# A nanobody against a helical surface of a Mesotoga protein

A lone tryptophan sits on a helix of the target, a cytoplasmic protein from unclassified Mesotoga, where it follows a stretch of acidic and hydrophobic side chains. The binder modeled against this surface is a 126-residue nanobody. All structures and effects on binding here are computed, and none has been checked by experiment.

Target sequence: MERVTVTIEASMEGAVDSFLIRRHGDVESLKEAIVADDFERMGKIAEFMKNEGSCCGFDLISSLGAKLSFAASEKNRLAAEICVDILNWYMTRIRTEIFGEG

Starting nanobody: EVQLVESGGGLVQPGGSLRLSCAASGFSLSDFSTYWVRQAPGKGLEWVATIIPFVGHKYYVDSVKGRFTISRDNAKKSLYLQMNSLRAEDTAVYYCARREYDEESLLSFLPDPLYRGQGTLVTVSS

Predicted structure:
């Protein structure tokens, strides 16, 4: 399985783990919103990801959040589903690599 | 290794039908967005249809809506494009593709395919 490697400082490991757990939850919520055709909920989650998604080398999450927020505001189902497809792929492929660990 | 092999092209009269097949290996169709693109003589690549794996929703370029149907069979590892009511302007080499998730293509709406086959020629002519 191909991985997306992100290098983080050892001191940041706990914060990054918590951040990723929350983002996995967001992806599951986005999948639910797609099934329900709930663009308002997609937009709320996307806006949070756009604004809070950049942490410790995960800027792609913020960029996808911005694209998803715009797609949701336009009720563009194809663009929204592509964003969530990419985000789901990314979240399942992230591998963290610790430097400064002993 | 990812491989995609298209087949089913040929010569057909206007109004006719063809079914294109794509044998996919090295990945699961249930895990990746897949799509058809075509290249008419002297033109660039045009996106035709995509299937999104999560819910299985299907999307088409306006010029083929109601005439073409994308589908997949995960057990046979195959992607299909049923083409009905063919027109001269549908003449093209058709490629099946898997969406690439590398950094360069991650933010592209429907990127040019890195993973595609050799293509299959469809000629619609009297």
């Amino acid at each position: 399985m191909e991985r997306v490697t992100v290098t983080i400082e050892a001191s940041m490991e706990g914060a990054v783990d918590s951040f990723l757990i929350r983002r996995h939850g967001d992806v599951e919520s986005l999948k639910e919103a797609i099934v329900a055709d709930d663009f308002e909920r997609m937009g709320k989650i996307a806006e949070f990801m756009k604004n809070e998604g950049s942490c410790c080398g995960f800027d792609l999450i913020s960029s996808l959040g911005a694209k998803l927020s715009f797609a949701a505001s336009e009720k563009n189902r194809l663009a929204a589903e592509i964003c969530v497809d990419i985000l789901n792929w990314y979240m399942t492929r992230i591998r963290t690599e610790i430097f400064g660990e002993g | 290794e990812v491989q995609l092999v298209e087949s089913g092209g040929g010569l057909v009269q206007p109004g006719g039908s063809l079914r294109l097949s794509c044998a996919a290996s090295g990945f699961s169709l249930s895990d990746f967005s897949t799509y058809w693109v075509r290249q008419a003589p002297g033109k660039g690549l045009e996106w035709v249809a995509t299937i999104i794996p999560f819910v299985g929703h299907k999307y088409y370029v306006d010029s083929v809506k109601g005439r073409f149907t994308i589908s997949r069979d995960n057990a046979k590892k195959s992607l299909y494009l049923q083409m009905n009511s063919l027109r001269a302007e549908d003449t093209a080499v058709y490629y099946c593709a898997r969406r690439e998730y590398d950094e360069e293509s991650l933010l592209s709406f429907l990127p040019d395919p890195l993973y595609r086959g050799q293509g299959t020629l469809v000629t619609v002519s009297s």

Numbering is sequential along each chain, not by an antibody scheme. At the start, the nanobody's Phe32 and Tyr101 rest against that tryptophan, target Trp89. Each round edits the parent sequence, meaning the best design so far, and is judged against it.

## CDR2 and the target's helices

Round 1 changes Phe54 to Glu in CDR2. Provided this edit is present, the binder's hold on the target is predicted to loosen greatly. The phenyl ring lies against target Lys31 and Ile34, whereas the glutamate variant cannot be placed reliably. A nearby lysine might seem to invite an acid, but its long hydrocarbon stem probably serves here as part of a nonpolar surface.

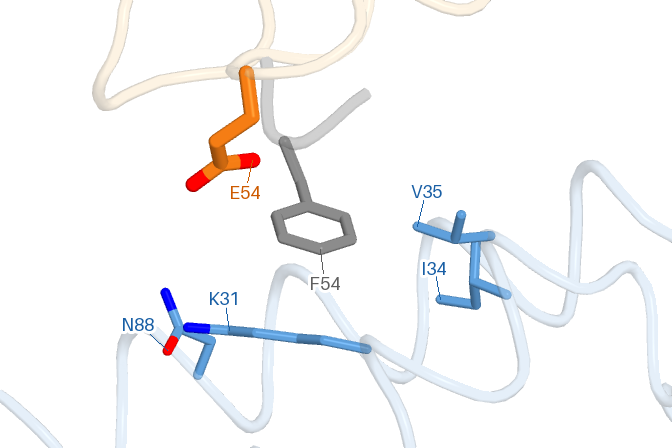
Phe54 to Glu, with the old side chain in gray, the new one in orange, and target Lys31, Ile34, Val35 and Asn88 in blue. Each close-up shows one of several predicted models, with close polar atoms joined by dashes; the text goes by what most predictions agree on, which may be fewer bonds.

Round 2 changes Tyr59 to Val, also in CDR2. In silico, this should sharply lower affinity for the target. Tyrosine leans on target Arg77 and Leu78 and hydrogen-bonds to Glu81. With valine, no trustworthy bound arrangement emerges, plausibly because it has neither the reach nor the hydroxyl.

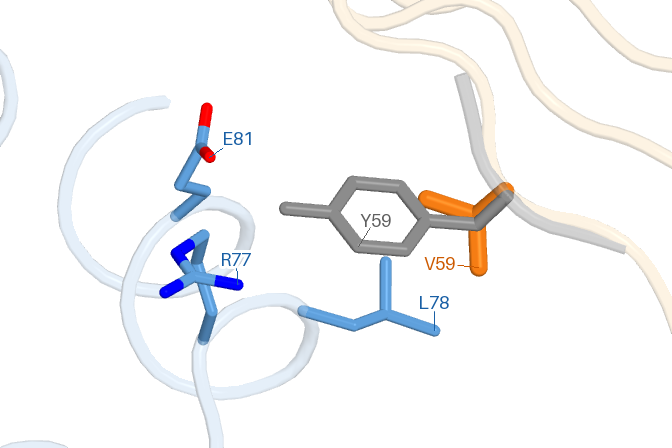
Tyr59 to Val, beside target Arg77, Leu78 and Glu81.

## Along the CDR3 loop

Round 3 changes Glu100 to Asp. The way I see it, this is a non-event for predicted binding. Neither residue keeps a lasting contact with the target, so shortening the side chain while retaining its charge seems to disturb little. The parent sequence is still the starting design.

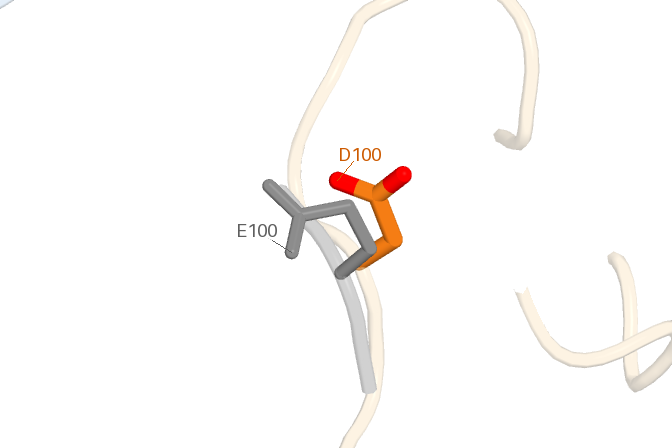
Glu100 to Asp, with no target residue near enough to draw.

Round 4 changes Ser108 to Asn. Scoring this edit suggests better predicted binding to the target. Neither side chain engages the target consistently, and elsewhere the binder's Leu106 leaves target Ile86 while its Phe109 leaves target Ile82. The contacts do not explain the gain. Asn108 enters the parent sequence.

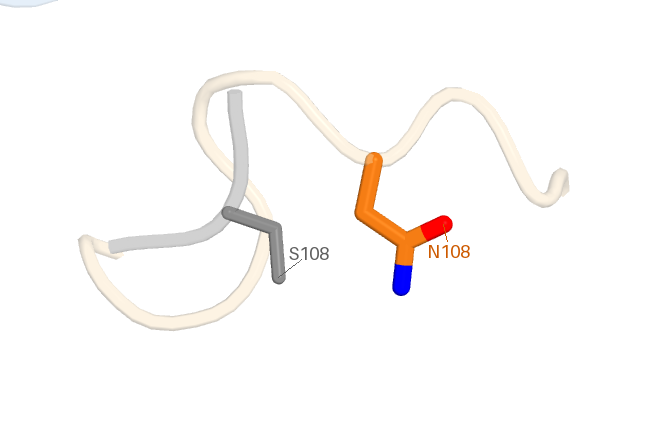
Ser108 to Asn, with no target residue within drawing range.

## Where CDR2 and CDR3 meet the target

Round 5 changes Phe54 to Leu and His57 to Asn, both in CDR2. Following these edits, the complex is predicted to be more stable. In the current parent, Phe54 touches target Lys31, Ile34, Val84 and Asp85. Leucine gives up Ile34, keeps the others and adds Asn88. Asn57, like the histidine before it, lies against target Glu81 and hydrogen-bonds to it. A smaller hydrophobic residue may settle better between the helices, but neither edit can be credited alone. Both are carried forward.

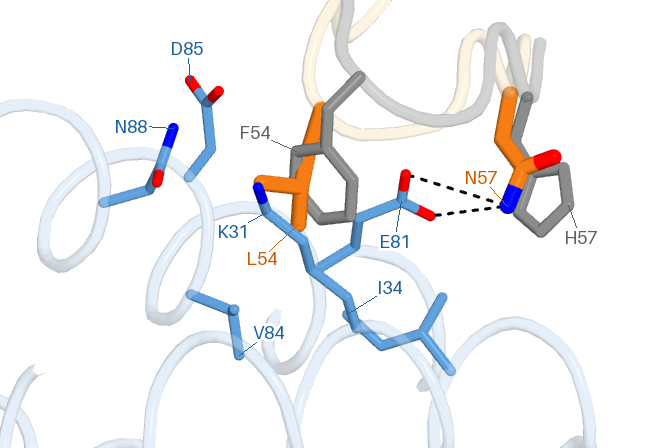
Phe54 to Leu and His57 to Asn, with target Lys31, Ile34, Glu81, Val84, Asp85 and Asn88.

Round 6 changes Asp102 to Thr and Leu106 to Val in CDR3. With both present, the binder's hold is expected to tighten. Asp102 has no stable partner on the target, while threonine just grazes Ile86. Val106 retains leucine's contacts with target Lys67, Ile82 and Cys83 and adds Ala79. The benefit could come from shedding a charge near a hydrophobic patch, from a snugger valine, or from both. The pair joins the parent sequence.

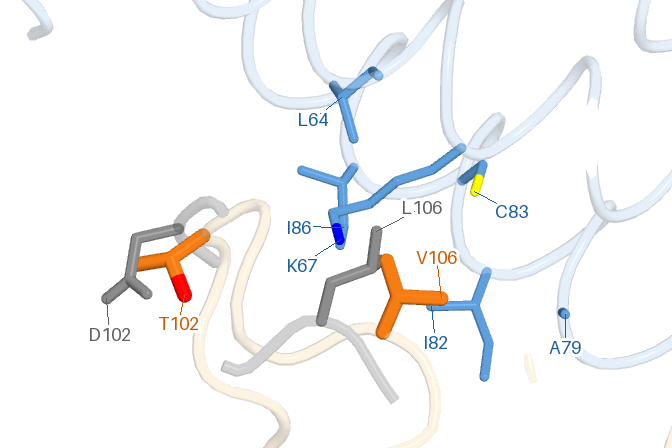
Asp102 to Thr and Leu106 to Val, with target Leu64, Lys67, Ala79, Ile82, Cys83 and Ile86.

Round 7 changes Tyr59 to Gly in CDR2 and Tyr101 to Leu in CDR3. In silico, these edits should lower affinity by a wide margin. In the parent, Tyr59 covers target Arg77, Leu78 and Glu81, and Tyr101 covers target Asp85, Ile86 and Trp89. They hydrogen-bond to Glu81 and Asp85, respectively. The variant has no dependable placement. Losing both rings and both hydroxyls is the likely cause, though each edit's share is unknown.

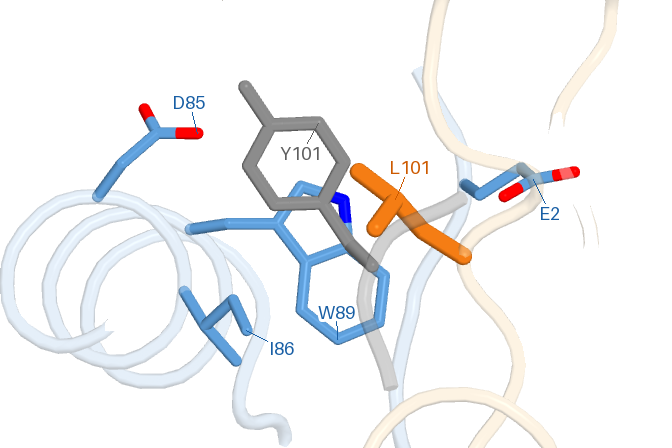
Tyr101 to Leu, with target Glu2, Asp85, Ile86 and Trp89.

Round 8 changes Leu107 to Phe in CDR3. As I read it, this makes no real difference to predicted binding. Leucine touches target Leu78 and Ala79, while the ring keeps Ala79 and trades Leu78 for Lys67 and Phe70. The binder's Phe109 also regains target Ile82. These exchanges appear to balance, and the parent sequence keeps Leu107.

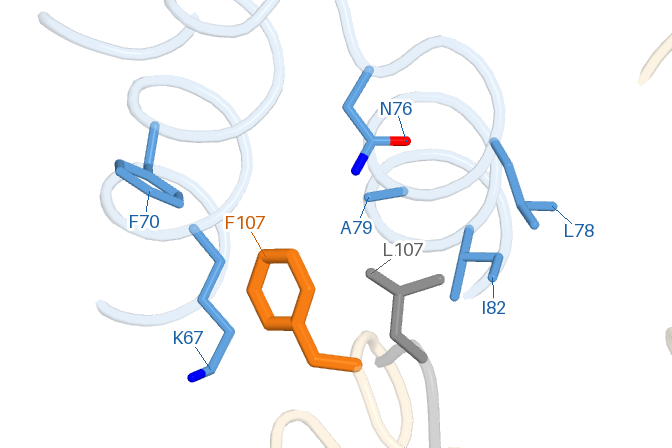
Leu107 to Phe, among target Lys67, Phe70, Asn76, Leu78, Ala79 and Ile82.

## Around target Glu81 and Asp85

Round 9 changes Tyr59 to Trp in CDR2. Scoring the edit suggests much poorer binding in the model. Tryptophan still meets target Leu78 and Glu81, but loses Arg77 and the hydrogen bond to Glu81. The binder's Ile52 and Val55 also part from target Glu81 and Val35, respectively, and a new salt bridge from binder Asp31 to target Arg93 does not compensate. An aromatic ring alone is apparently not enough here.

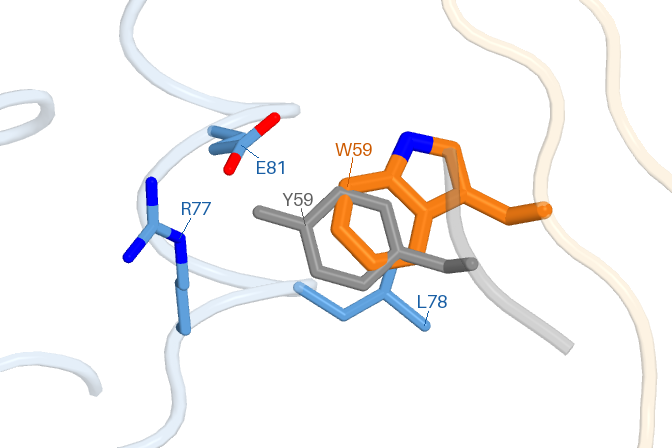
Tyr59 to Trp, next to target Arg77, Leu78 and Glu81.

Round 10 changes Ser33 to Leu in CDR1. Following this edit, the modeled complex is less stable. Serine hydrogen-bonds to target Asp85, whereas leucine only brushes Ile82 and Asp85. The binder's Ile52, Arg99 and Phe109 also lose contact with target Asp85, Ile82 and Leu78, respectively. Besides removing a hydroxyl, the bulkier residue may nudge the surfaces apart.

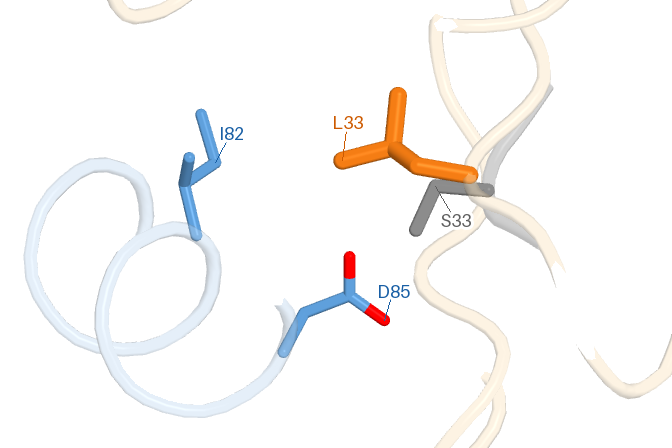
Ser33 to Leu, with target Ile82 and Asp85.

Round 11 changes Tyr59 to Arg. With arginine in place, the binder's hold is predicted to loosen severely. Tyrosine spans target Arg77, Leu78 and Glu81, but this variant finds no convincing way to sit on the target. Although arginine could in principle pair with Glu81, it lacks tyrosine's ring and would bring positive charge near Arg77, either of which may explain the loss.

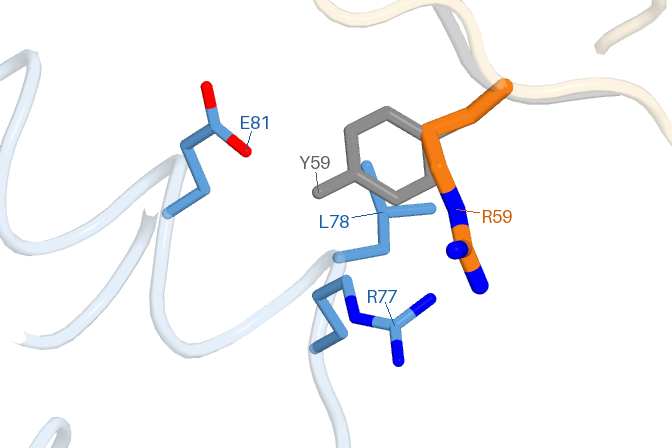
Tyr59 to Arg, alongside target Arg77, Leu78 and Glu81.

Round 12 changes Ile52 to Arg in CDR2. In silico, this should reduce affinity steeply. Isoleucine nestles against target Glu81 and Asp85, while the arginine variant's position is too uncertain to assign contacts. Acidic neighbors do not guarantee room for a base. Both acids already have hydrogen-bond partners on the binder, which a long side chain may crowd.

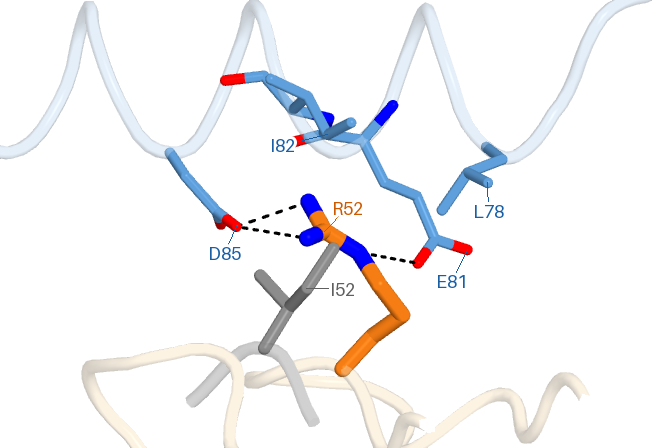
Ile52 to Arg, with target Leu78, Glu81, Ile82 and Asp85.

## The loops across neighboring helices

Round 13 changes Leu54 to His in CDR2 and Tyr101 to Phe in CDR3. The way I see it, the pair is a large loss for predicted binding. Leucine contacts target Lys31, Val84, Asp85 and Asn88, but histidine only skims the last two, and binder Val55 loses target Val35. Phe101 stays against target Asp85, Ile86 and Trp89 but cannot hydrogen-bond to Asp85. Thinner packing, the missing hydroxyl or both could be responsible.

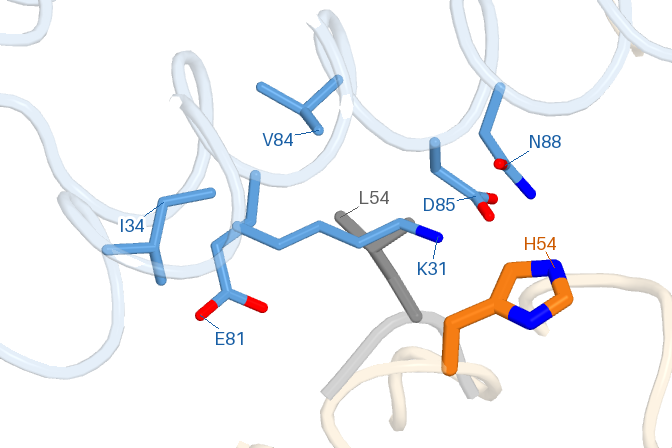
Leu54 to His, with target Lys31, Ile34, Glu81, Val84, Asp85 and Asn88.

Round 14 changes Leu54 to Trp in CDR2 and Val106 to Ile in CDR3. Scoring them suggests far poorer predicted binding. Tryptophan rests on target Lys31 and Ile34, abandoning Val84, Asp85 and Asn88. Ile106 keeps target Lys67, Ile82 and Cys83 but swaps Ala79 for Ile86. Both edits add bulk and may spoil the fit. The contacts shift more at position 54, though that does not isolate the cause.

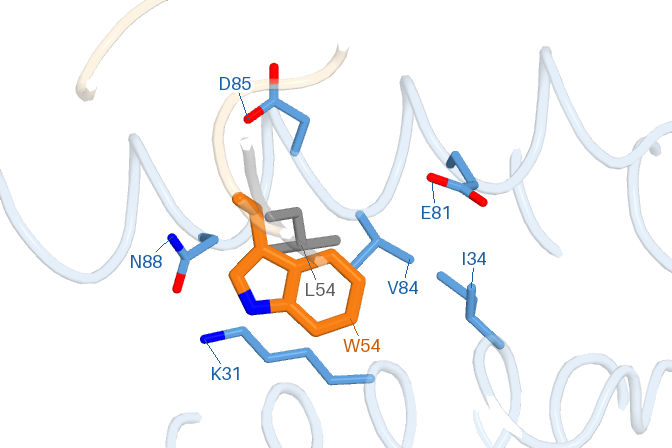
Leu54 to Trp, among target Lys31, Ile34, Glu81, Val84, Asp85 and Asn88.

Round 15 changes Leu54 to Ile in CDR2 and Leu107 to Tyr in CDR3. Following these edits, the complex is computed to be about equally stable. Ile54 keeps target Lys31, Val84 and Asn88, exchanging Asp85 for Glu81. Tyr107 holds target Ala79 but releases Leu78. Meanwhile, binder Val55 gains target Ile34 and binder Phe109 gains target Ile82. Similar size and character at position 54 probably preserve the fit, although opposing effects could cancel. Neither edit is kept.

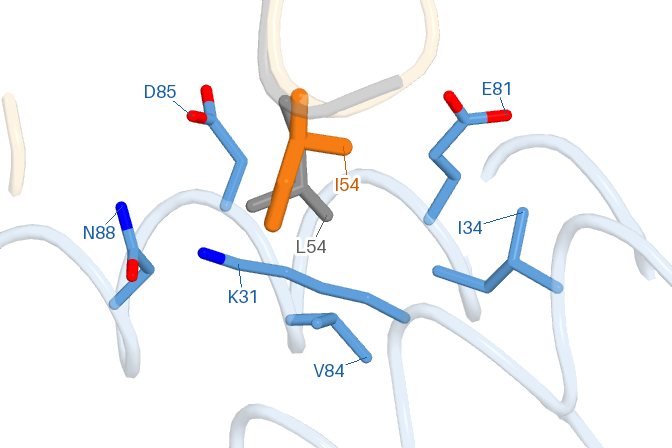
Leu54 to Ile, beside target Lys31, Ile34, Glu81, Val84, Asp85 and Asn88.

Round 16 changes Ile52 to Met in CDR2 and Leu110 to Asp in CDR3. Provided both are present, the binder's hold is expected to weaken greatly. Methionine retains target Glu81 and Asp85 and adds Ile82. Binder Pro53 now touches Asp85, but binder Ser33 loses its hydrogen bond to that acid. Position 110 has no persistent target contact with either residue. The lost bond may outweigh the added packing, or the new charge may unsettle CDR3.

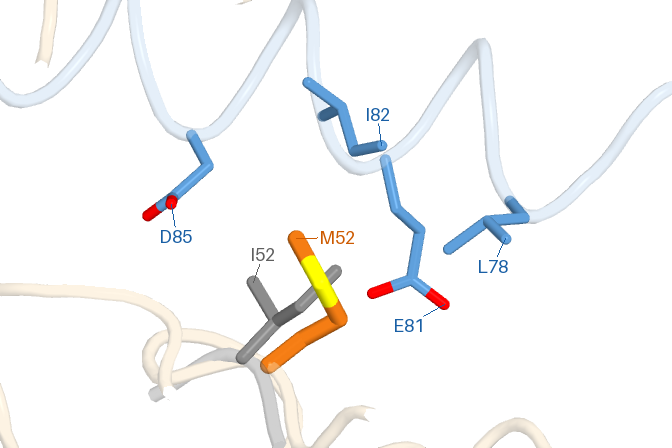
Ile52 to Met, next to target Leu78, Glu81, Ile82 and Asp85.

Round 17 changes Ile52 to His in CDR2 and Val106 to Asp in CDR3. In silico, affinity should fall a long way. In the parent, Ile52 lies against target Glu81 and Asp85, and Val106 against target Lys67, Ala79, Ile82 and Cys83. The variant yields no reliable complex. Burying aspartate in a mostly nonpolar patch is probably costly, and histidine may fit poorly too.

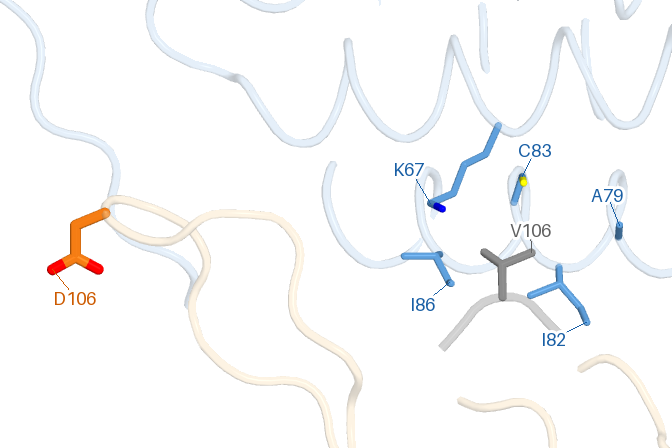
Val106 to Asp, with target Lys67, Ala79, Ile82, Cys83 and Ile86.

Round 18 changes Val55 to Glu in CDR2. To my eye, this is a heavy loss for predicted binding. Valine sits against target Lys31 and Val35, while the glutamate variant has no well-defined place on the target. As in round 1, the nearby lysine seems unable to repay the cost of stripping water from a carboxylate.

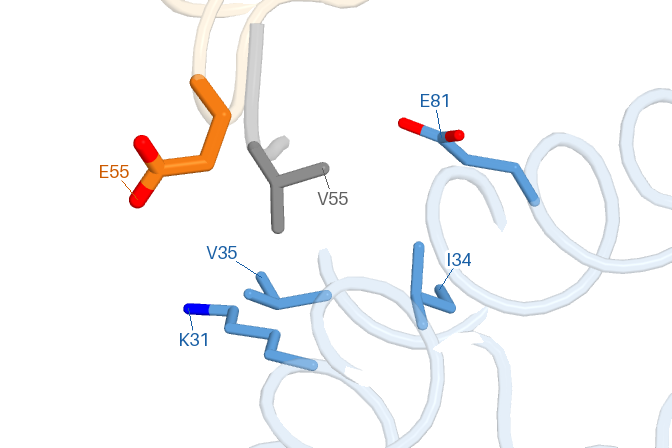
Val55 to Glu, with target Lys31, Ile34, Val35 and Glu81.

## The interface as a whole

The best design is the parent sequence from round 6, carrying Phe54 to Leu, His57 to Asn, Asp102 to Thr, Leu106 to Val and Ser108 to Asn. It is predicted to bind far better than the start, and its interface is modeled with confidence.

Final nanobody: EVQLVESGGGLVQPGGSLRLSCAASGFSLSDFSTYWVRQAPGKGLEWVATIIPLVGNKYYVDSVKGRFTISRDNAKKSLYLQMNSLRAEDTAVYYCARREYTEESVLNFLPDPLYRGQGTLVTVSS

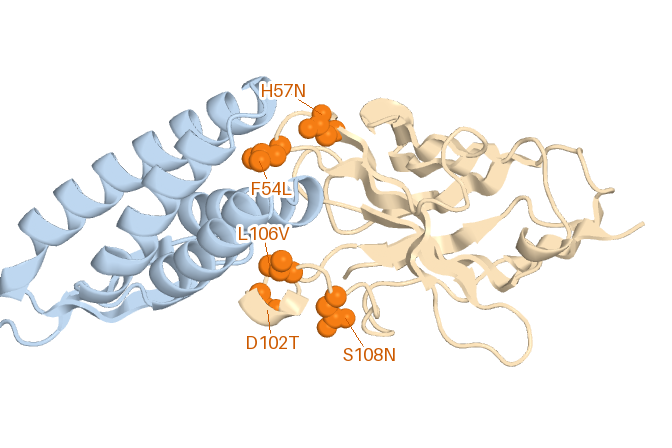
The final complex, with the target in pale blue, the binder in pale orange and the side chains that differ from the start as orange spheres.

The predictions favor a binder that meets the target's central acids with neutral hydrogen-bond donors: Asn57 and Tyr59 for target Glu81, and Ser33 and Tyr101 for target Asp85. The case is strongest for Tyr59, where every replacement tried fares much worse. Position 33 appears to prefer a small polar residue, while Tyr101 is tested only in paired edits.

Around these bonds, the models favor moderately sized aliphatic side chains on the binder: Ile52, leucine or isoleucine at 54, Val55 and Val106. Its Phe32 and Tyr101 cover target Trp89, and its Trp47, Leu107 and Phe109 gather around target Leu78. Position 107 tolerates an aromatic ring, and Asn108 helps for reasons the contacts leave open. The predictions argue against glutamate at 54 or 55 and arginine at 52 or 59 and, less directly, against tryptophan or histidine at 54 and aspartate at 106. On this surface, they favor close fit and preserved hydrogen bonds over placing an opposite charge beside each charged target residue.